# Mutating an antibody against a cytochrome b5 heme-binding domain

The target was a cytochrome b5 heme-binding domain-containing protein from Saccharomycetales.

Target sequence: MFGSKDKEPTEIFKNNEKLSIKDLPIFTRSQLAQYNGTDKPELYVGIRGYIYDVTSNSNSYGPGKAYHKLVGKDVSRLLGLNKLKLLEDSDEYTWYTDDLDEKQQGIIDDWVKFFKMRYNIVGVIVDHN

Starting antibody Fv (heavy chain H: and light chain L:, each numbered sequentially; target residues carry no prefix): VH: QVQLQESGPGLVAPSQSLSITCTVSGFSLTSYGMNWVRQPPGKGLEWLGMIWSAGLTFYNSALKSRLSISKDNSKSQVFLKMNSLHTDDTARYYCARLGFSSRSYWGQGTTLTVSS VL: DIVLTQSPASLSASVGETVTITCRASGNVDIFLAWYQQKQGKSPQLLVYYASKLADGVPSRFSGSGSGTQYSLKINSLQPDDFGSYYCQHHDIDQLTFGGGTKLEIK

Backbone model:
Amino acid sequence: MFGSKDKEPTEIFKNNEKLSIKDLPIFTRSQLAQYNGTDKPELYVGIRGYIYDVTSNSNSYGPGKAYHKLVGKDVSRLLGLNKLKLLEDSDEYTWYTDDLDEKQQGIIDDWVKFFKMRYNIVGVIVDHN
Amino acid sequence: QVQLQESGPGLVAPSQSLSITCTVSGFSLTSYGMNWVRQPPGKGLEWLGMIWSAGLTFYNSALKSRLSISKDNSKSQVFLKMNSLHTDDTARYYCARLGFSSRSYWGQGTTLTVSS
Amino acid sequence: DIVLTQSPASLSASVGETVTITCRASGNVDIFLAWYQQKQGKSPQLLVYYASKLADGVPSRFSGSGSGTQYSLKINSLQPDDFGSYYCQHHDIDQLTFGGGTKLEIK
């Protein structure tokens, strides 16, 4: 990520910024887990409680791909800890970030900016934290 | 008034290490990430790595074991280190602020020659 | 990792001609493709970002197009100042990559 101030908004970003949380579909963690490209054809990733549709980037997120382990769950903690590719067994509480320091929180925020520019927000998660 | 300026040793011997500093002005490294790019004589551009505004680093996979990027936000400096130099590492080395915006910003580059 | 393949590797053309340089990605890069120009002895300069938007100060005779895995840079009515090297570039999660380059020479 190059920094938030120098990115010209994409059409995806503009659409994401217009969304109201009240209008977004609500997902439980078990519902989100179905969007893994196998149980359902879509690929969804959660970050800070918002769900992003990453289906267009199946080269990175599809079954068997490097980032597939991020699919189907809120991975805020994994992003803050930089556990993108080397995760063997899942860490518990992939979404929990309250114990992360300011630098790690900033890393998650940079990931949110990255996703907002590239992937549509399609829902919110109600049973995280 | 964005400016980027690389400074490095110019000439180093094989097997030694490279350290290059990019000094920036006109913007804050807390707001923008930075990239390192090199170009061997007569050849194309090769991305080496980047550092995000929050400090996360990514590297060219072919060179990853030899590269380290860090920064000092208060001094407006980004650092490239490369270990175990070969003559093939002879190139012009650039720092650049690369983004999806209407402008990119590049330093003039600094030449590294790796020779006995 | 995404690999960008440019063609042709080199191209000779006359002032006033129209040329097209292509960039093929090994996977879908959507709009996140840019084009850079590098004149001999100079640093690269951004020409096109988001596949088709012209960078500041770039003449309208340059245009970028494409989607998915296939992208093109078109230069209408070549000027003497247009000769040099051209690179496509993509950025994703943990990778920024350049194409191999196309050298545009005067015929």
């Amino acid at each position: 990520m190059f920094g938030s101030k120098d990115k010209e908004p994409t059409e995806i970003f503009k659409n994401n910024e217009k969304l109201s949380i009240k209008d977004l579909p609500i997902f439980t963690r078990s519902q989100l887990a179905q969007y893994n490209g196998t149980d359902k054809p879509e690929l969804y990733v959660g970050i800070r409680g918002y769900i992003y549709d990453v289906t267009s980037n199946s080269n990175s997120y599809g079954p068997g791909k490097a980032y597939h382990k991020l699919v189907g769950k809120d991975v805020s903690r994994l992003l803050g800890l930089n556990k993108l590719k080397l995760l063997e067994d899942s860490d518990e509480y992939t979404w929990y970030t309250d114990d992360l320091d300011e630098k790690q929180q900033g890393i998650i925020d940079d990931w949110v900016k990255f996703f907002k520019m590239r992937y549509n927000i399609v829902g919110v998660i109600v049973d995280h934290n | 008034q964005v400016q980027l300026q690389e400074s490095g040793p110019g000439l180093v011997a094989p097997s030694q290490s490279l350290s290059i500093t990019c000094t920036v002005s006109g913007f804050s490294l807390t707001s923008y990430g930075m990239n390192w790019v090199r170009q061997p004589p007569g050849k194309g551009l090769e991305w080496l790595g980047m550092i995000w505004s929050a400090g996360l680093t990514f590297y060219n996979s072919a060179l990853k074991s030899r590269l380290s990027i860090s920064k000092d936000n208060s001094k407006s400096q980004v650092f490239l280190k490369m270990n175990s130099l070969h003559t093939d590492d002879t190139a012009r080395y650039y720092c650049a602020r690369l983004g999806f915006s209407s402008r990119s910003y590049w330093g003039q580059g600094t030449t590294l020659t790796v020779s006995s | 990792d995404i690999v960008l393949t440019q063609s042709p590797a080199s191209l000779s053309a006359s002032v006033g001609e129209t040329v097209t340089i292509t960039c093929r990605a090994s996977g879908n890069v959507d709009i996140f493709l840019a084009w850079y120009q590098q004149k001999q002895g100079k640093s690269p300069q951004l020409l096109v970002y988001y596949a088709s938007k012209l960078a500041d100060g770039v003449p309208s005779r340059f245009s970028g197009s494409g989607s998915g895995t296939q992208y093109s840079l078109k230069i209408n009515s070549l000027q003497p100042d247009d000769f040099g090297s051209y690179y496509c570039q993509h950025h994703d999660i943990d990778q920024l990559t350049f194409g191999g380059g196309t050298k545009l020479e005067i015929k």

All structures, and every verdict on whether a mutation strengthened, weakened or maintained binding, came from computation rather than measurement.

## 1. H:S104A and L:I93F

In the starting design, our first reference, H:Ser104 in CDR-H3 had no steady target contact. L:Ile93 in CDR-L3 lay against the target's Tyr61, Tyr67, Trp111 and Phe114.

Predicted affinity was higher, and this mutant became the reference. H:Ala104 stayed clear of the target, while L:Phe93 touched the same aromatic cluster except for Tyr61. A ring plausibly suited these neighbours, although neither mutation was tested alone.

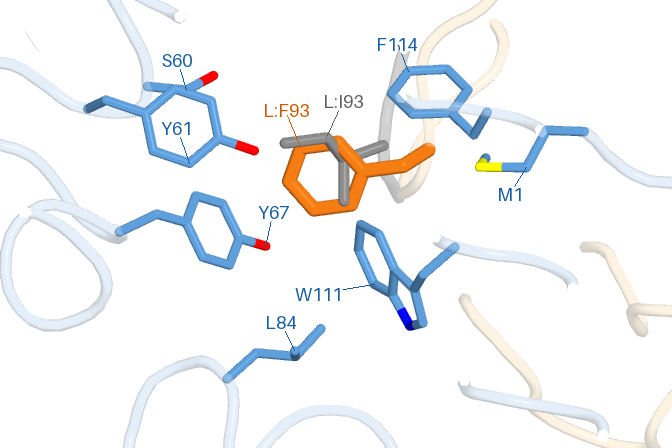
L:I93F among target Tyr61, Tyr67, Trp111 and Phe114, with the old side chain gray, the new one orange and target residues blue. These views use one predicted model apiece and draw its polar contacts as dashes; a bond that most other predictions lack is treated as absent in the text.

## 2. L:Y50F and L:F93L

L:Tyr50 in CDR-L2 rested against Glu8 and Thr10 and hydrogen-bonded to the Glu8 backbone. L:Phe93 touched Tyr67, Trp111 and Phe114.

The pair was expected to hurt badly and was dropped. L:Phe50 kept the packing but lacked the hydroxyl for the hydrogen bond. L:Leu93 retained its aromatic neighbours and added Tyr61. The missing hydroxyl, the missing ring or both could have been responsible.

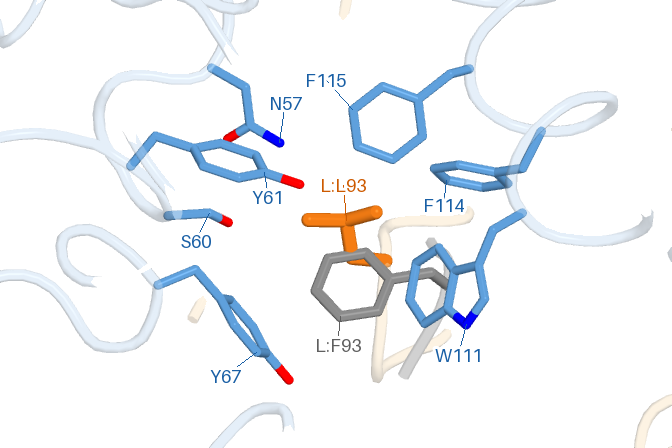
L:F93L beside target Tyr61, Tyr67, Trp111 and Phe114.

## 3. H:M34L and L:F93V

H:Met34 in CDR-H1 made no lasting target contact, whereas L:Phe93 sat against Tyr67, Trp111 and Phe114.

This mutant had lower predicted affinity, so the reference stood. H:Leu34 remained out of contact, and L:Val93 reached the same residues as phenylalanine. Valine probably filled the site less well, though an indirect effect of H:M34L could not be excluded.

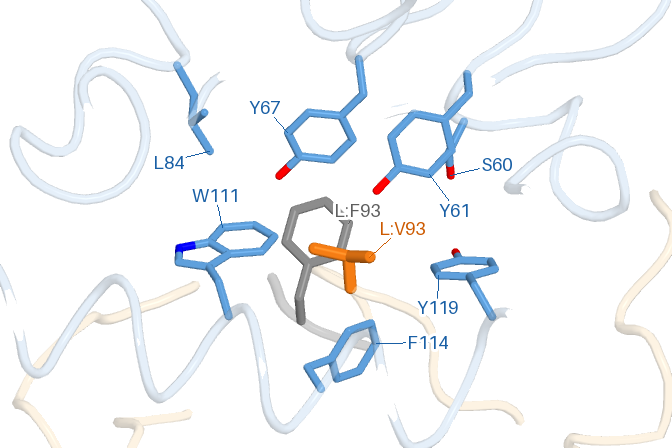
L:F93V near target Tyr67, Trp111 and Phe114.

## 4. L:N28Y

L:Asn28 in CDR-L1 formed a hydrogen bond with the backbone of Ser56, in a target loop.

Predicted affinity was essentially unchanged, and asparagine was retained. L:Tyr28 leaned on Ser56 without the hydrogen bond. Either the packing made up for the loss or neither interaction mattered much.

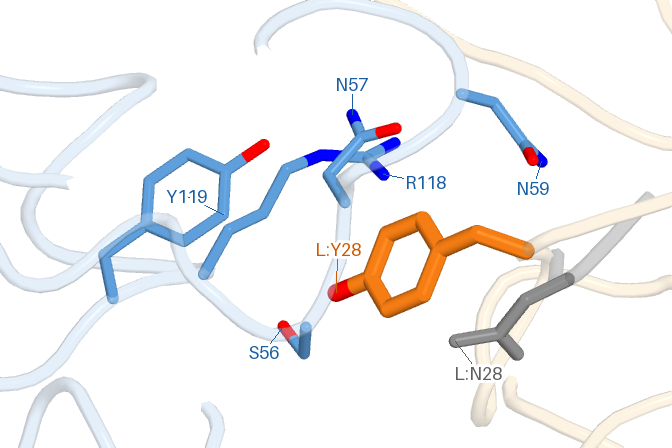
L:N28Y near target Ser56, Asn57 and Asn59.

## 5. H:L56K

H:Leu56 in CDR-H2 nestled against the target's Asn82 and Ile107.

Lysine gave much lower predicted affinity and was rejected. The mutant could not be placed reliably on the target, so its contacts were unknown. A charged group may have been costly where leucine had covered the hydrophobic Ile107.

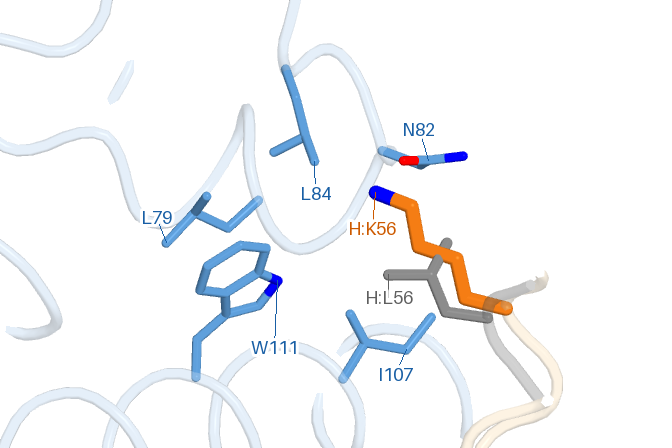
H:L56K laid onto the reference's pose, near target Asn82, Leu84 and Ile107.

## 6. L:F32D and L:Y49F

L:Phe32 in CDR-L1 lay against Thr10 and Arg118. The framework residue L:Tyr49 both touched Glu8 and hydrogen-bonded to it.

Together these mutations were expected to hurt, and neither was kept. L:Asp32 formed a salt bridge with Arg118 but lost Thr10. L:Phe49 still touched Glu8 without a hydrogen bond, and the salt bridge from L:Lys53 to Glu8 also disappeared. The new charge pair apparently could not offset these losses.

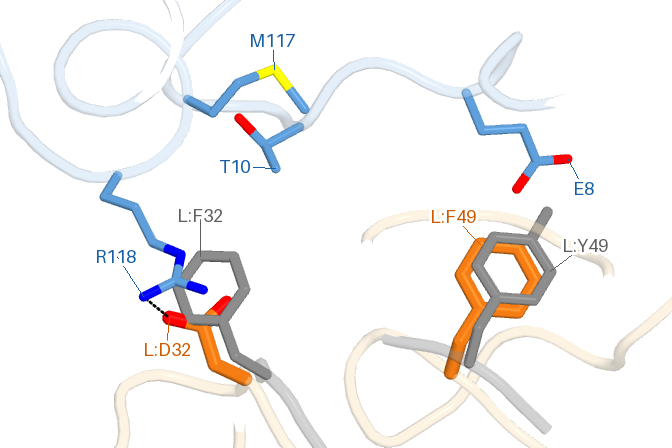
L:F32D and L:Y49F with target Glu8, Thr10 and Arg118.

## 7. H:G55R

H:Gly55 had no persistent target contact, but lay in CDR-H2 between H:Ala54 and H:Leu56, which both touched Ile107.

Predicted affinity fell steeply, and glycine stayed. No dependable binding arrangement emerged, leaving the cause uncertain. Glycine allows backbone angles that other residues resist, so arginine may have distorted the loop. Repulsion from the target's nearby Lys103 was another possibility.

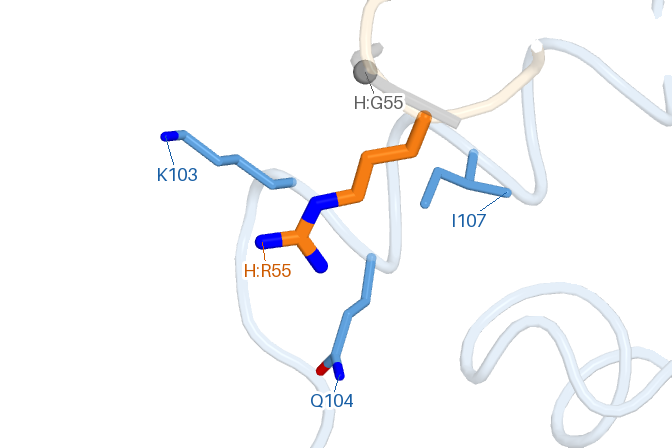
H:G55R near target Lys103, Gln104 and Ile107.

## 8. H:F58G and L:L96F

H:Phe58 in CDR-H2 touched the target's Leu84, while L:Leu96 in CDR-L3 had no regular target partner.

The pair left predicted affinity about level and was not adopted. Neither new residue held a steady target contact, and the antibody shifted, with H:Trp52 moving from Phe2 and Trp111 to Phe114. The Leu84 contact seemed dispensable, unless the rearrangement or L:Phe96 compensated for it.

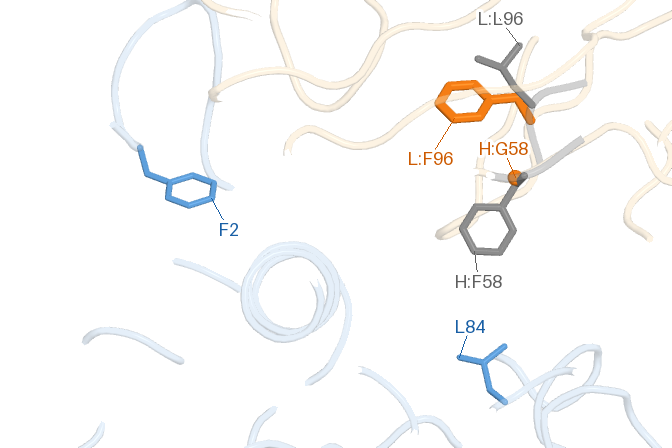
H:F58G and L:L96F with target Phe2 and Leu84.

## 9. H:F100D

H:Phe100 in CDR-H3 rested its side chain against Lys7, while its backbone hydrogen-bonded to that of Glu8.

Aspartate was expected to help, making this mutant the new reference. H:Asp100 preserved the backbone bond and formed a salt bridge with Lys7. Elsewhere, L:His91 gained a hydrogen bond to Arg118. With both Lys7 and Arg118 nearby, a negative charge probably suited this spot better than a hydrophobic ring.

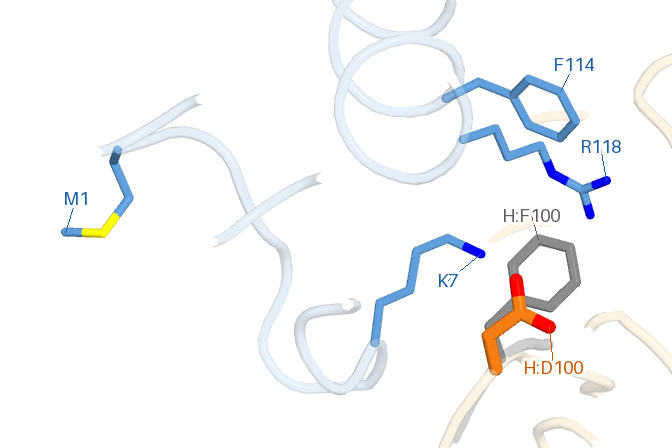
H:F100D near target Lys7, Phe114 and Arg118.

## 10. L:H91F

L:His91 in CDR-L3 hydrogen-bonded to Arg118 through both its backbone and its side chain.

Predicted affinity was higher with phenylalanine, which was carried into the reference. L:Phe91 gave up the side-chain bond, kept the backbone one and settled against Phe114. H:Trp52 also moved onto Phe114, and the H:Ser53 backbone bonded to Asp110. Covering the target's aromatic ring was likely worth more than the polar contact it replaced.

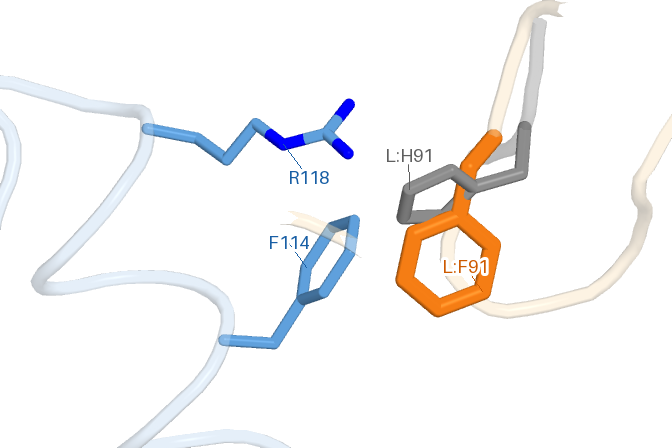
L:H91F beside target Phe114 and Arg118.

## 11. H:A54L

H:Ala54 in CDR-H2 sat against Gly106 and Ile107 on a target helix, with its backbone hydrogen-bonded to Asp110.

Leucine was expected to hurt severely and was discarded. It still touched Gly106 and Ile107, but the antibody moved, and both position 54 and H:Ser53 lost their backbone bonds to Asp110. The larger side chain probably prevented the loop's close approach to the helix.

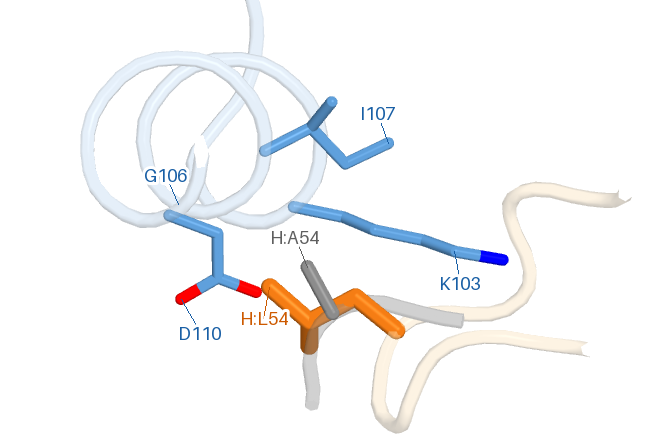
H:A54L with target Gly106, Ile107 and Asp110.

## 12. H:F58I and H:Y105V

H:Phe58 contacted Leu84, and H:Tyr105 in CDR-H3 hydrogen-bonded to Asp6.

This mutant's predicted affinity was far lower, so both original residues remained. Neither replacement engaged the target steadily, and the salt bridge from H:Arg97 to Asp6 was lost too. Since removing the H:Phe58 ring had been tolerated in mutant 8, the weakened hold on Asp6 was the likelier cause, though the backgrounds differed and H:Y105V was never isolated.

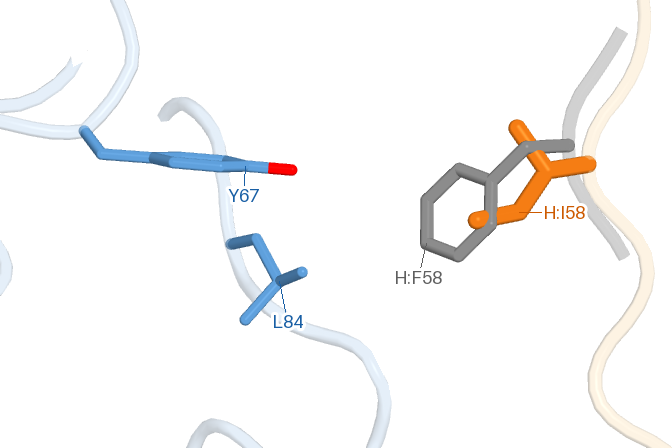
H:F58I near target Tyr67 and Leu84.

## 13. L:F32Q

The ring of L:Phe32 spanned Thr10 and Arg118.

Predicted affinity was lower with glutamine, and the reference held. L:Gln32 touched Arg118 and hydrogen-bonded to it but, like aspartate earlier, lost Thr10. Both results suggested that a broad ring served better here than a polar partner for the arginine.

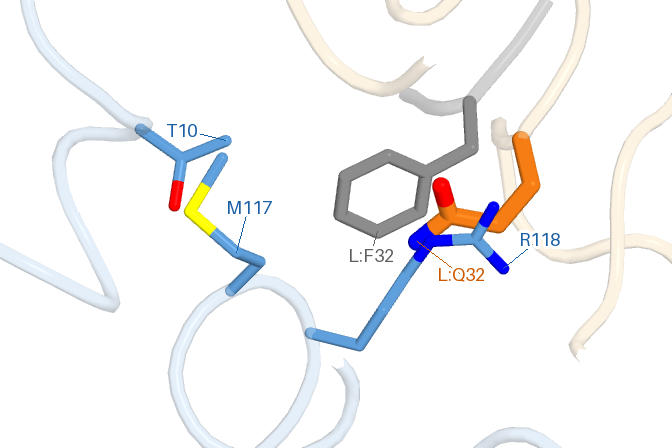
L:F32Q with target Thr10, Met117 and Arg118.

## 14. L:D92Y

L:Asp92 in CDR-L3 made a hydrogen bond to the target's Asn57.

Tyrosine was expected to hurt greatly and was not kept. It hydrogen-bonded to Asn57, Tyr61 and Tyr119 and pressed against Phe114 and Arg118, so its own contacts did not explain the result. Elsewhere, H:Tyr32 lost Lys7, H:Trp52 lost Phe114 and the H:Ser53 backbone released Asp110. The added bulk may have unsettled the heavy chain, or the negative charge near Arg118 may have been missed.

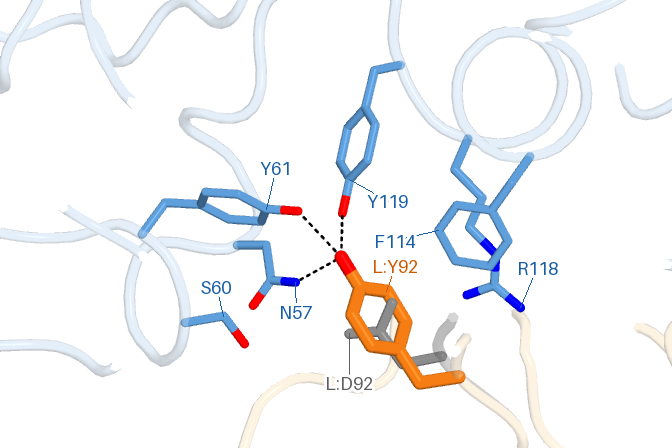
L:D92Y among target Asn57, Tyr61, Phe114, Arg118 and Tyr119.

## 15. H:S31L

H:Ser31 in CDR-H1 hydrogen-bonded to Lys7 through its backbone.

There was little difference in predicted affinity, and serine was retained. H:Leu31 lost that bond and only grazed Phe2, suggesting that this position contributed little.

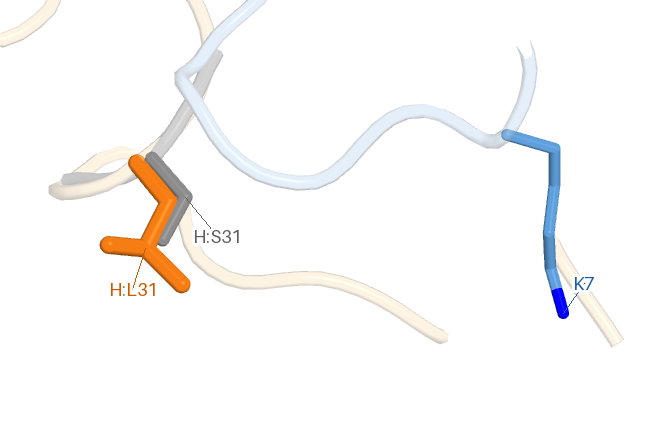
H:S31L near target Lys7.

## The final design

The best design was mutant 10, which combined H:S104A, H:F100D, L:H91F and L:I93F. Its predicted affinity was much higher than that of the starting antibody, and its interface was modelled with confidence. In this structure H:Asp100 paired with Arg118 instead of Lys7, suggesting that either basic residue could serve as its partner.

Final sequence: VH: QVQLQESGPGLVAPSQSLSITCTVSGFSLTSYGMNWVRQPPGKGLEWLGMIWSAGLTFYNSALKSRLSISKDNSKSQVFLKMNSLHTDDTARYYCARLGDSSRAYWGQGTTLTVSS VL: DIVLTQSPASLSASVGETVTITCRASGNVDIFLAWYQQKQGKSPQLLVYYASKLADGVPSRFSGSGSGTQYSLKINSLQPDDFGSYYCQHFDFDQLTFGGGTKLEIK

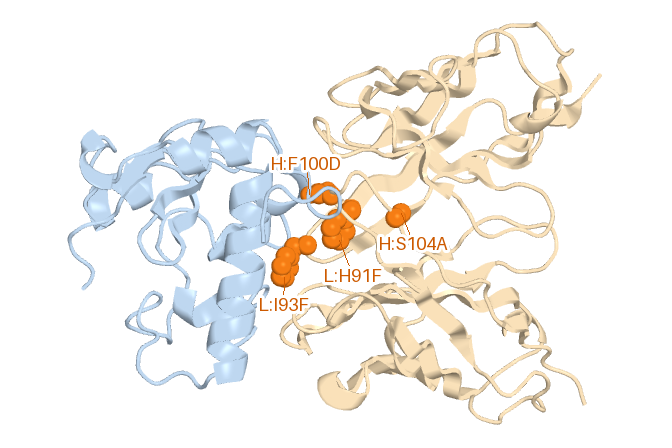
The whole final complex, with the target pale blue, the antibody pale orange and side chains that differ from the start as orange spheres.

## What this target wants

The predictions favored aromatic side chains around the target's Trp111 and Phe114, supplied by L:Phe91, H:Trp52 and, less certainly, L:Phe93. They also favored an acid at H:100, near Lys7 and Arg118, and a ring at L:32 spanning Thr10 and Arg118.

Against the helix bearing Ile107 and Asp110, the preferred CDR-H2 had a small H:Ala54, glycine at H:55 and a hydrophobic H:Leu56. The polar contacts from H:Tyr105 to Asp6 and from L:Tyr49 and L:Tyr50 to Glu8 looked worth preserving, although they were tested only in double mutants. H:31 and L:28 tolerated the replacements tried.

The predictions argued against bulk at H:54, positive residues at H:55 or H:56, polar replacements at L:32 and tyrosine in place of L:Asp92. Extra local contacts were not enough to raise predicted affinity when contacts elsewhere gave way.